The target was a bacterial plasmid stabilization system protein, with this sequence: MSHMFALRFAKSAAKGLARMPQGTARRMLGELKTIAADPAAYRGDWKPLQGSPFWRLRVGDWRAICEVQRGELVLLVVKVAPRGDVYK

The starting binder was an antibody Fv: VH: QVQLQQSGPRLVRPSQTLSLTCAISGDSISADYVVWSWIRQSPSRGLEWLGRTIVWSGGSNDYAVSVKSRITVNPDTSRNQFTLQLNSVTPEDTALYYCARWPIENLDKGIWGQGTLVTVSS VL: QSALTQPASVSGSPGQSITISCTGTSSDIGKYNAVSWYQQHPDKAPKVLLYEVSKRASGVSSRFSGSKSGNTASLTISGLQAEDQADYHCSSMNTNHERVFGGGTKLTVL

In silico complex, binder last:
């Protein structure tokens, strides 16, 4: 039984997405939608950040920080930024 | 089909605020993964991106460094339109102004307004 | 003054091929594959021809092609036709996340 998550973006993550080169943004959105469809089955560069409820998706030089809200069935993208800036 | 209709004054005095409106039909300003932009064109500078607003997910703006201190882009969801305000204009702000709808992932699907020539002159 | 450098004008005869260059820096063109090309006829809004360096927009002839090497992008138009006479603008996304443009190139078809 797959669990489909609703993909949502925090304000800062949507801003980050709009600042990406289009080709990278298309790849990032495609991967996030795939994760949201079934996070447990996803096989890309997606890993948990220890000591937190957050996960990180890596696409090229860009990172998305996400929270998997299993009770609400929401994949919340909290931040999208280049590698050096994503944790600031 | 999606269309962008521009309106606003065509003559503005130096030191005043330039205000333009872009009305959207055939789509919502709140559309997911869409950026609403202002671009201008002059003989001396060519095409120049001024800024963008996004409305989905709570909204945010980005502005070009060259105008960041003088520019505001305001979405209006109730009227399905967005505005450009550029403060303290000089004759160097004389240009043909365009609004645009740019999908984040598909630039080739971008739609431009018809253009508004704004002259800044005494 | 424009962030990207294009020749002010180029010309060619019907049936020939021409190339328009667009040169920036590593932070303007080199880092990302985000170059776009626009065609603009008099009194019209710019129309996208190419995006992501070499991808053609829907409905754009295969006579239009694009490439990038280092900090220079190129638009090539083969089989020139009279209706190709227009202004051509290059554009890119820079590392400050601004879309920047070239100064434009006027193409004259004999």
């Amino acid at each position: 039984m797959s669990h489909m998550f609703a993909l949502r973006f925090a304000k800062s993550a949507a801003k980050g997405l709009a600042r990406m080169p289009q080709g990278t943004a298309r790849r990032m959105l495609g991967e996030l939608k795939t994760i949201a469809a079934d996070p447990a089955a996803y096989r890309g560069d997606w890993k948990p950040l220890q000591g937190s409820p957050f996960w990180r998706l890596r696409v090229g030089d860009w990172r998305a920080i996400c929270e998997v809200q299993r009770g609400e069935l929401v994949l919340l993208v909290v931040k999208v930024a280049p590698r050096g800036d994503v944790y600031k | 089909q999606v269309q962008l209709q521009q309106s606003g004054p065509r003559l503005v005095r130096p030191s005043q605020t330039l205000s333009l409106t872009c009305a959207i039909s055939g789509d919502s300003i709140s559309a997911d993964y869409v950026v609403w932009s202002w671009i201008r064109q002059s003989p001396s500078r060519g095409l120049e991106w001024l800024g963008r607003t996004i409305v989905w997910s709570g909204g945010s703006n980005d502005y070009a460094v060259s105008v960041k201190s003088r520019i505001t882009v305001n979405p209006d969801t109730s009227r399905n339109q967005f505005t450009l305000q550029l403060n303290s204009v000089t004759p160097e702000d004389t240009a043909l102004y365009y609004c645009a709808r740019w999908p984040i992932e598909n630039l080739d699907k971008g739609i431009w307004g018809q253009g508004t020539l704004v002259t800044v002159s005494s | 003054q424009s962030a990207l450098t294009q020749p002010a004008s180029v010309s060619g005869s019907p049936g020939q091929s021409i190339t328009i260059s667009c040169t920036g820096t590593s932070s303007d063109i080199g880092k990302y594959n985000a170059v776009s090309w626009y065609q603009q006829h008099p009194d019209k809004a710019p129309k996208v021809l190419l995006y992501e360096v070499s991808k053609r927009a829907s409905g754009v002839s295969s006579r239009f092609s694009g490439s990038k090497s280092g900090n220079t992008a190129s638009l090539t138009i083969s089989g020139l036709q009279a209706e190709d006479q227009a202004d051509y603008h290059c554009s890119s996304m820079n590392t400050n996340h601004e879309r920047v443009f070239g100064g434009g190139t006027k193409l004259t078809v004999l």

All structures and binding effects described here came from computation, and none was measured. Binder residues are marked HC (heavy chain) or LC (light chain) and numbered sequentially along each chain, not by an antibody scheme.

The site was largely helical and mixed nonpolar side chains with basic ones. In the starting model, HC Tyr33, Ile54, Trp56 and Ile104 covered a hydrophobic patch made of target Phe9, Ala14, Leu17, Ala18 and Leu29. HC Asp62 formed salt bridges with target Lys15 and Arg19, and LC Glu52 formed one with target Arg26. HC Leu107, LC Tyr32 and LC His97 met the target's stretch from Arg19 to Gln22. This design served as the first baseline, the best so far, on which variants were built and against which they were judged.

## HC G58F

HC Gly58, in CDR-H2, only grazed target Lys11, and G58F gave it a large aromatic side chain. The variant ranked about level with the baseline, which was kept. The new ring packed against target Lys11, but covering a flexible, charged side chain probably offered little net gain.

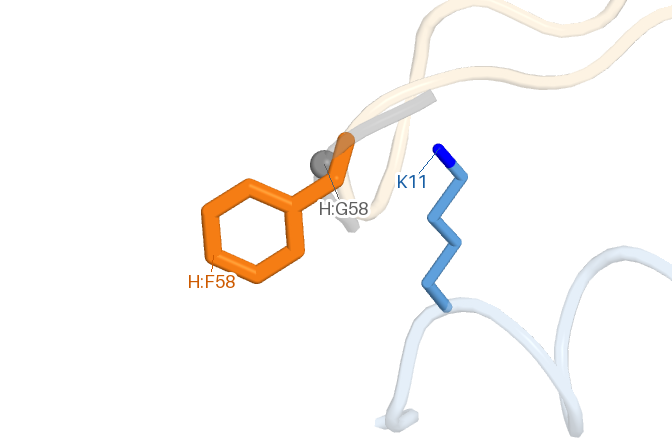
HC G58F is shown beside target Lys11, with the old side chain in gray, the new one in orange and the target in blue. Each close-up shows one of several predicted models, with close polar atoms joined by dashes; the text counts only contacts that most of the models share.

## HC Y33F and LC H97Q

Y33F removed the hydroxyl from HC Tyr33, which lay against target Phe9 and Leu29 from CDR-H1. H97Q put a flexible amide in place of LC His97, a CDR-L3 ring resting on target Arg19 and Trp62.

The pair made a far poorer predicted binder and was dropped. The model could not place it reliably on the target, so there were no new contacts to interpret. Either change, or both, could have been responsible.

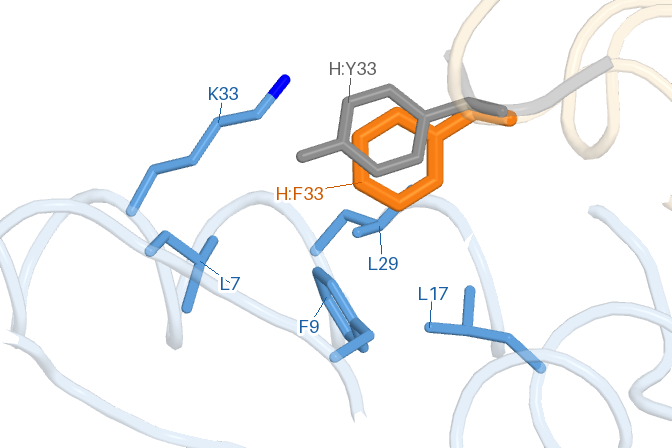
HC Y33F is overlaid on the baseline pose, among target Leu7, Phe9, Leu17, Leu29 and Lys33.

## LC H97I

Here LC His97 was changed alone, so that a branched hydrocarbon replaced the ring touching target Arg19 and Trp62. This variant ranked far worse, and the histidine stayed. Its binding pose was uncertain. One plausible explanation is that a flat, polar ring fits beside arginine and tryptophan in a way that isoleucine cannot.

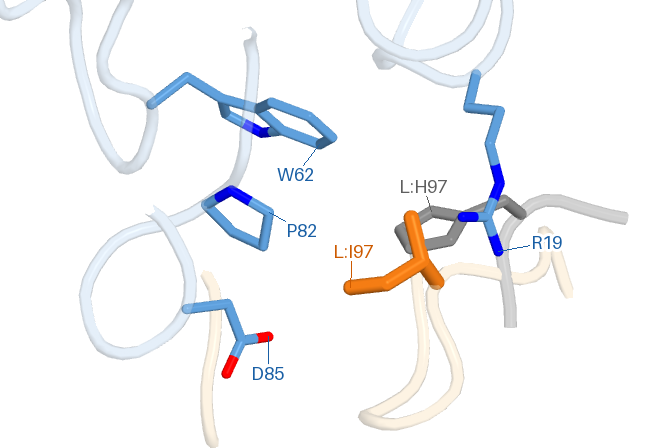
LC H97I is shown with target Arg19, Trp62, Pro82 and Asp85.

## HC G59W and LC Y32F

G59W placed a bulky indole at HC Gly59, a CDR-H2 residue in marginal contact with target Lys11. Y32F took the hydroxyl off LC Tyr32, which sat against target Pro21 from CDR-L1.

The modelled interface deteriorated sharply, and neither change was kept. No dependable pose emerged. Tryptophan may have strained a loop that relied on glycine's flexibility, but a role for the lost hydroxyl could not be excluded.

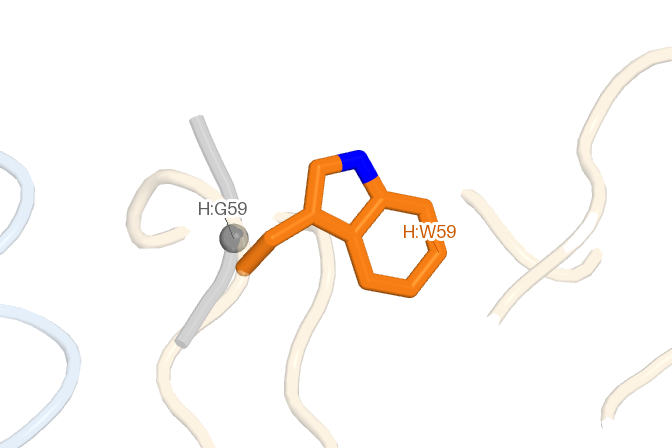
HC G59W is overlaid on the baseline pose, with no target residue near enough to draw.

## HC Y33F and S57E

Y33F again altered the HC ring that contacted target Phe9 and Leu29. With it, S57E put a negative charge at HC Ser57, a CDR-H2 residue that skimmed target Phe9, Ala10, Lys11 and Ala14.

The variant ranked much lower, had no trustworthy pose and was set aside. Both variants containing HC Y33F had now fared badly, which cast suspicion on that change without isolating it. Glutamate might equally have been too large or too polar for its mostly nonpolar surroundings.

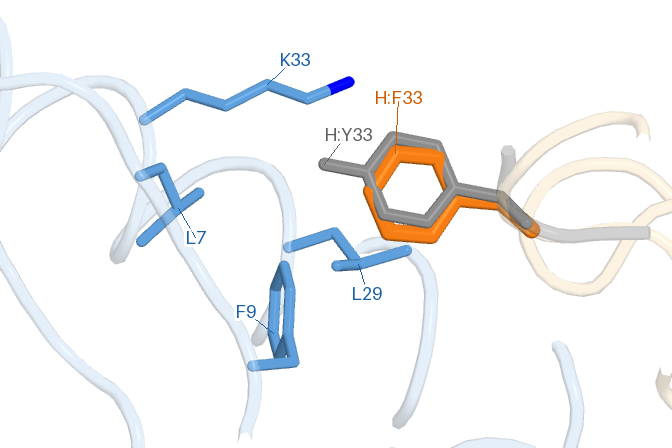
HC Y33F is shown with target Leu7, Phe9, Leu29 and Lys33.

## HC I104F

HC Ile104, in CDR-H3, packed against target Leu17 and Ala18. I104F kept the position hydrophobic while making it larger and flatter. The result was expected to be a much weaker binder, so isoleucine was retained. With no reliable complex to inspect, the reason remained an inference: a rigid ring probably did not fit the space that isoleucine filled. Hydrophobic packing depends on shape as well as chemistry.

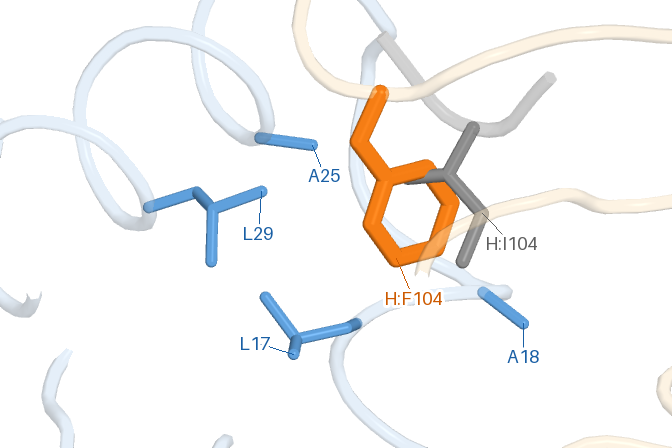
HC I104F is shown among target Leu17, Ala18, Ala25 and Leu29.

## LC A34Y and K55E

A34Y enlarged LC Ala34, a CDR-L1 residue that lightly touched target Pro21. K55E reversed the charge of LC Lys55 in CDR-L2, which lay near the similarly positive target Arg26.

Together they ranked far worse, and the baseline stood. The model gave no convincing pose. Although the charge reversal looked favorable on paper, tyrosine may have crowded the target around Pro21. The two effects could not be separated.

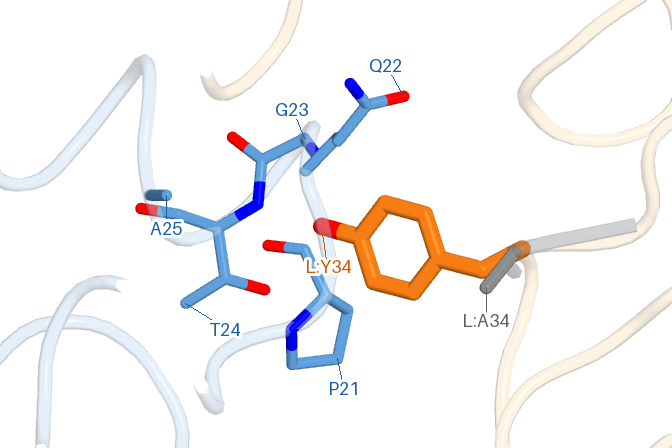
LC A34Y is overlaid on the baseline pose, next to target Pro21, Gln22, Gly23, Thr24 and Ala25.

## HC S57G and LC M93Y

S57G removed the side chain of HC Ser57, which brushed target Phe9, Ala10, Lys11 and Ala14. M93Y introduced an aromatic ring at LC Met93, a CDR-L3 residue that only just reached target Arg19 and Met20.

The modelled interface improved greatly, and this variant became the baseline. LC Tyr93 packed against target Arg19, Met20 and Pro21 and hydrogen-bonded to the backbone of that arginine. HC Gly57 kept the same faint contacts as serine.

Other residues shifted too. HC Ile54 gained contact with target Ala18 as HC Arg52 lost it, and HC Ile104 moved from target Ala18 to Ala25. HC Glu105 gave up packing on target Arg26 and formed a salt bridge with target Lys33. Tyrosine may have filled a gap, or glycine may have let CDR-H2 settle differently, but this variant could not assign the credit.

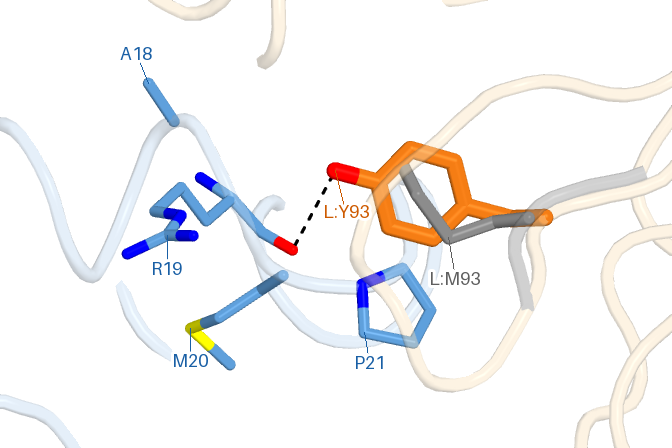
LC M93Y is shown with target Ala18, Arg19, Met20 and Pro21.

## HC L107Q

HC Leu107, in CDR-H3, rested on target Gln22, and L107Q gave it a polar amide. Predicted binding was essentially unchanged, so leucine remained. Glutamine preserved the packing and added a hydrogen bond to the backbone of target Gln22. Polar groups give up bonds to water when they pair, which may explain why the new bond brought no advantage.

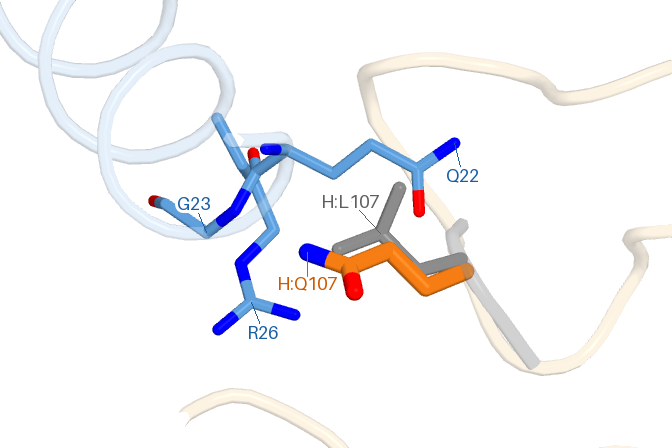
HC L107Q is shown with target Gln22, Gly23 and Arg26.

## HC I54T and G57S

Both changes fell in CDR-H2. I54T made HC Ile54, which covered target Ala14 and Ala18, smaller and more polar. G57S restored serine at HC Gly57, in light contact with target Phe9 through Lys11 and Ala14.

This variant ranked far lower and was discarded. HC Thr54 hardly reached target Ala18, while HC Ser57 packed against target Phe9 and hydrogen-bonded to its backbone. Among other shifts, HC Ile104 slid back from target Ala25 to Ala18, HC Glu105 returned to target Arg26, and LC Arg99 lost a hydrogen bond to target Gln22. Uncovering the two alanines could have been costly, as could a serine-driven return toward the earlier arrangement.

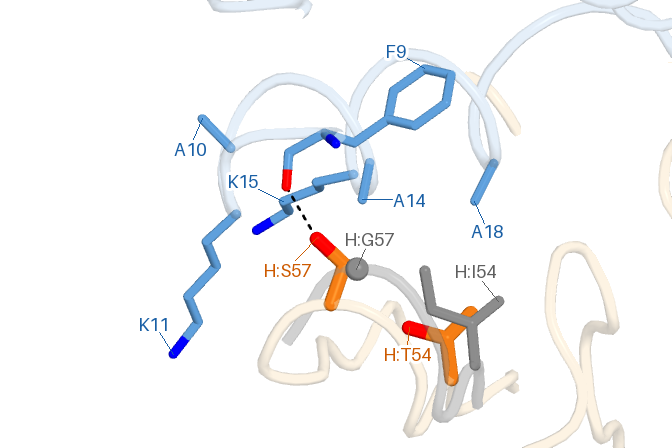
HC G57S and I54T are shown with target Phe9, Ala10, Lys11, Ala14, Lys15 and Ala18.

## HC G58A

G58A added just a methyl group to HC Gly58, still at the fringe of target Lys11. It gave a poorer predicted binder and was not carried forward. Alanine packed against the lysine, so the contacts did not explain the decline. Nor did size alone, since phenylalanine had been tolerated here, although on the earlier baseline. The loop's preferences may have changed once HC position 57 became glycine.

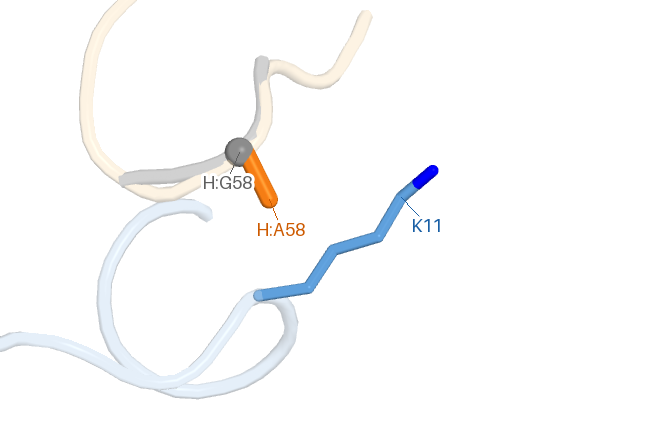
HC G58A is shown beside target Lys11.

## HC Y33D and G58V

Y33D put a short acid in place of HC Tyr33, which by now contacted target Phe9, Leu29 and Lys33. G58V added a branched side chain at HC Gly58, close to target Lys11.

The combination was expected to bind far more weakly and was rejected. Its position on the target was unresolved. Aspartate was probably a poor substitute for a ring against two hydrophobic residues, even with a lysine nearby, and valine may have added strain in CDR-H2.

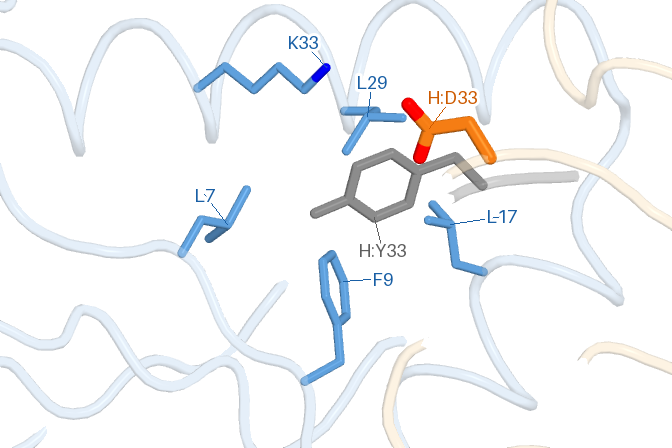
HC Y33D is overlaid on the baseline pose, among target Leu7, Phe9, Leu17, Leu29 and Lys33.

## HC L107P

L107P replaced HC Leu107, the CDR-H3 residue lying against target Gln22, with proline, whose ring restricts the backbone. The variant ranked higher and became the new baseline.

HC Pro107 touched both Gln22 and Arg26 of the target. HC Trp102 also reached target Gln22 and HC Arg52 regained target Ala18, while HC Trp56 lost contact with target Phe9. Since leucine and glutamine had performed alike here, proline's advantage plausibly came from holding the loop in a suitable shape.

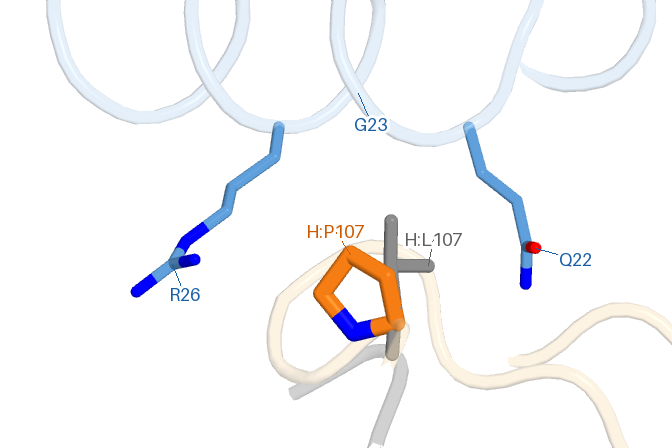
HC L107P is shown with target Gln22, Gly23 and Arg26.

## LC Y93V

In this baseline, LC Tyr93 lay against target Met20 and Pro21, without its earlier hydrogen bond. Y93V exchanged the ring for a small branched side chain. The ranking hardly moved, and tyrosine was kept. Valine packed only against target Pro21, suggesting that neither the ring nor the contact with target Met20 was essential.

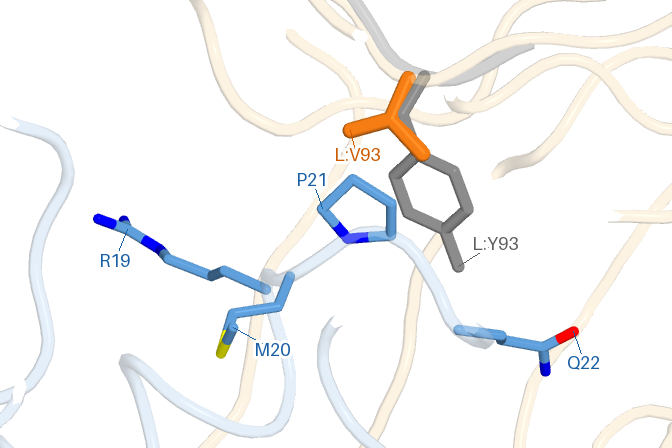
LC Y93V is shown with target Arg19, Met20, Pro21 and Gln22.

## LC Y93M

Y93M returned LC Tyr93, with its contacts to target Met20 and Pro21, to the original methionine. The variant was a comparable predicted binder, and the baseline did not change. Methionine now packed against both target residues. Tyrosine therefore seemed dispensable in this setting, which pointed toward HC S57G as the source of the earlier large gain. That remained an inference, because HC S57G was never tested alone and HC Pro107 had been added since.

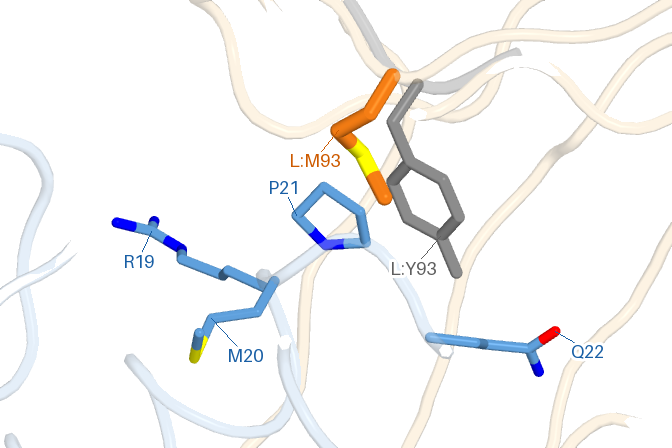
LC Y93M is shown with target Arg19, Met20, Pro21 and Gln22.

## The resulting design

The best design carried HC S57G, HC L107P and LC M93Y, and it ranked far better than the start. Its sequence was: VH: QVQLQQSGPRLVRPSQTLSLTCAISGDSISADYVVWSWIRQSPSRGLEWLGRTIVWGGGSNDYAVSVKSRITVNPDTSRNQFTLQLNSVTPEDTALYYCARWPIENPDKGIWGQGTLVTVSS VL: QSALTQPASVSGSPGQSITISCTGTSSDIGKYNAVSWYQQHPDKAPKVLLYEVSKRASGVSSRFSGSKSGNTASLTISGLQAEDQADYHCSSYNTNHERVFGGGTKLTVL

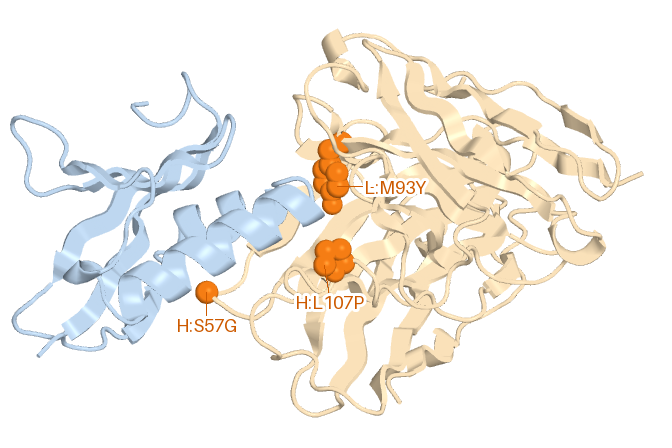
The whole final complex is shown with the target in pale blue, the binder in pale orange and the side chains that differ from the start as orange spheres.

## What the predictions favored

The predictions favored closely fitted hydrophobic side chains over the target's nonpolar patch: HC Tyr33 on target Phe9 and Leu29, HC Ile54 on target Ala14 and Ala18, and HC Ile104 on target Leu17, Ala25 and Leu29. Of these, only HC Ile104 was tested alone. Beside target Arg19, histidine was the preferred residue among those tried at LC position 97.

Acidic residues met the surrounding positive charges in the final model. HC Asp62 paired with target Lys15 and Arg19, HC Glu105 with target Lys33, and LC Glu52 with target Arg27, though none of these acids was varied.

Loop shape appeared to matter as well. The best-ranked designs had glycines at HC positions 57 to 59 and proline at HC position 107, whereas LC position 93 accepted tyrosine, valine or methionine against target Pro21.

The predictions argued against phenylalanine at HC position 104, isoleucine at LC position 97 and alanine at HC position 58. On the less direct evidence of paired changes, they also discouraged replacing HC Tyr33, making HC Ile54 smaller and polar, or adding bulk at HC Gly59 or LC Ala34. An extra contact or hydrogen bond was not, by itself, enough to make a better predicted binder.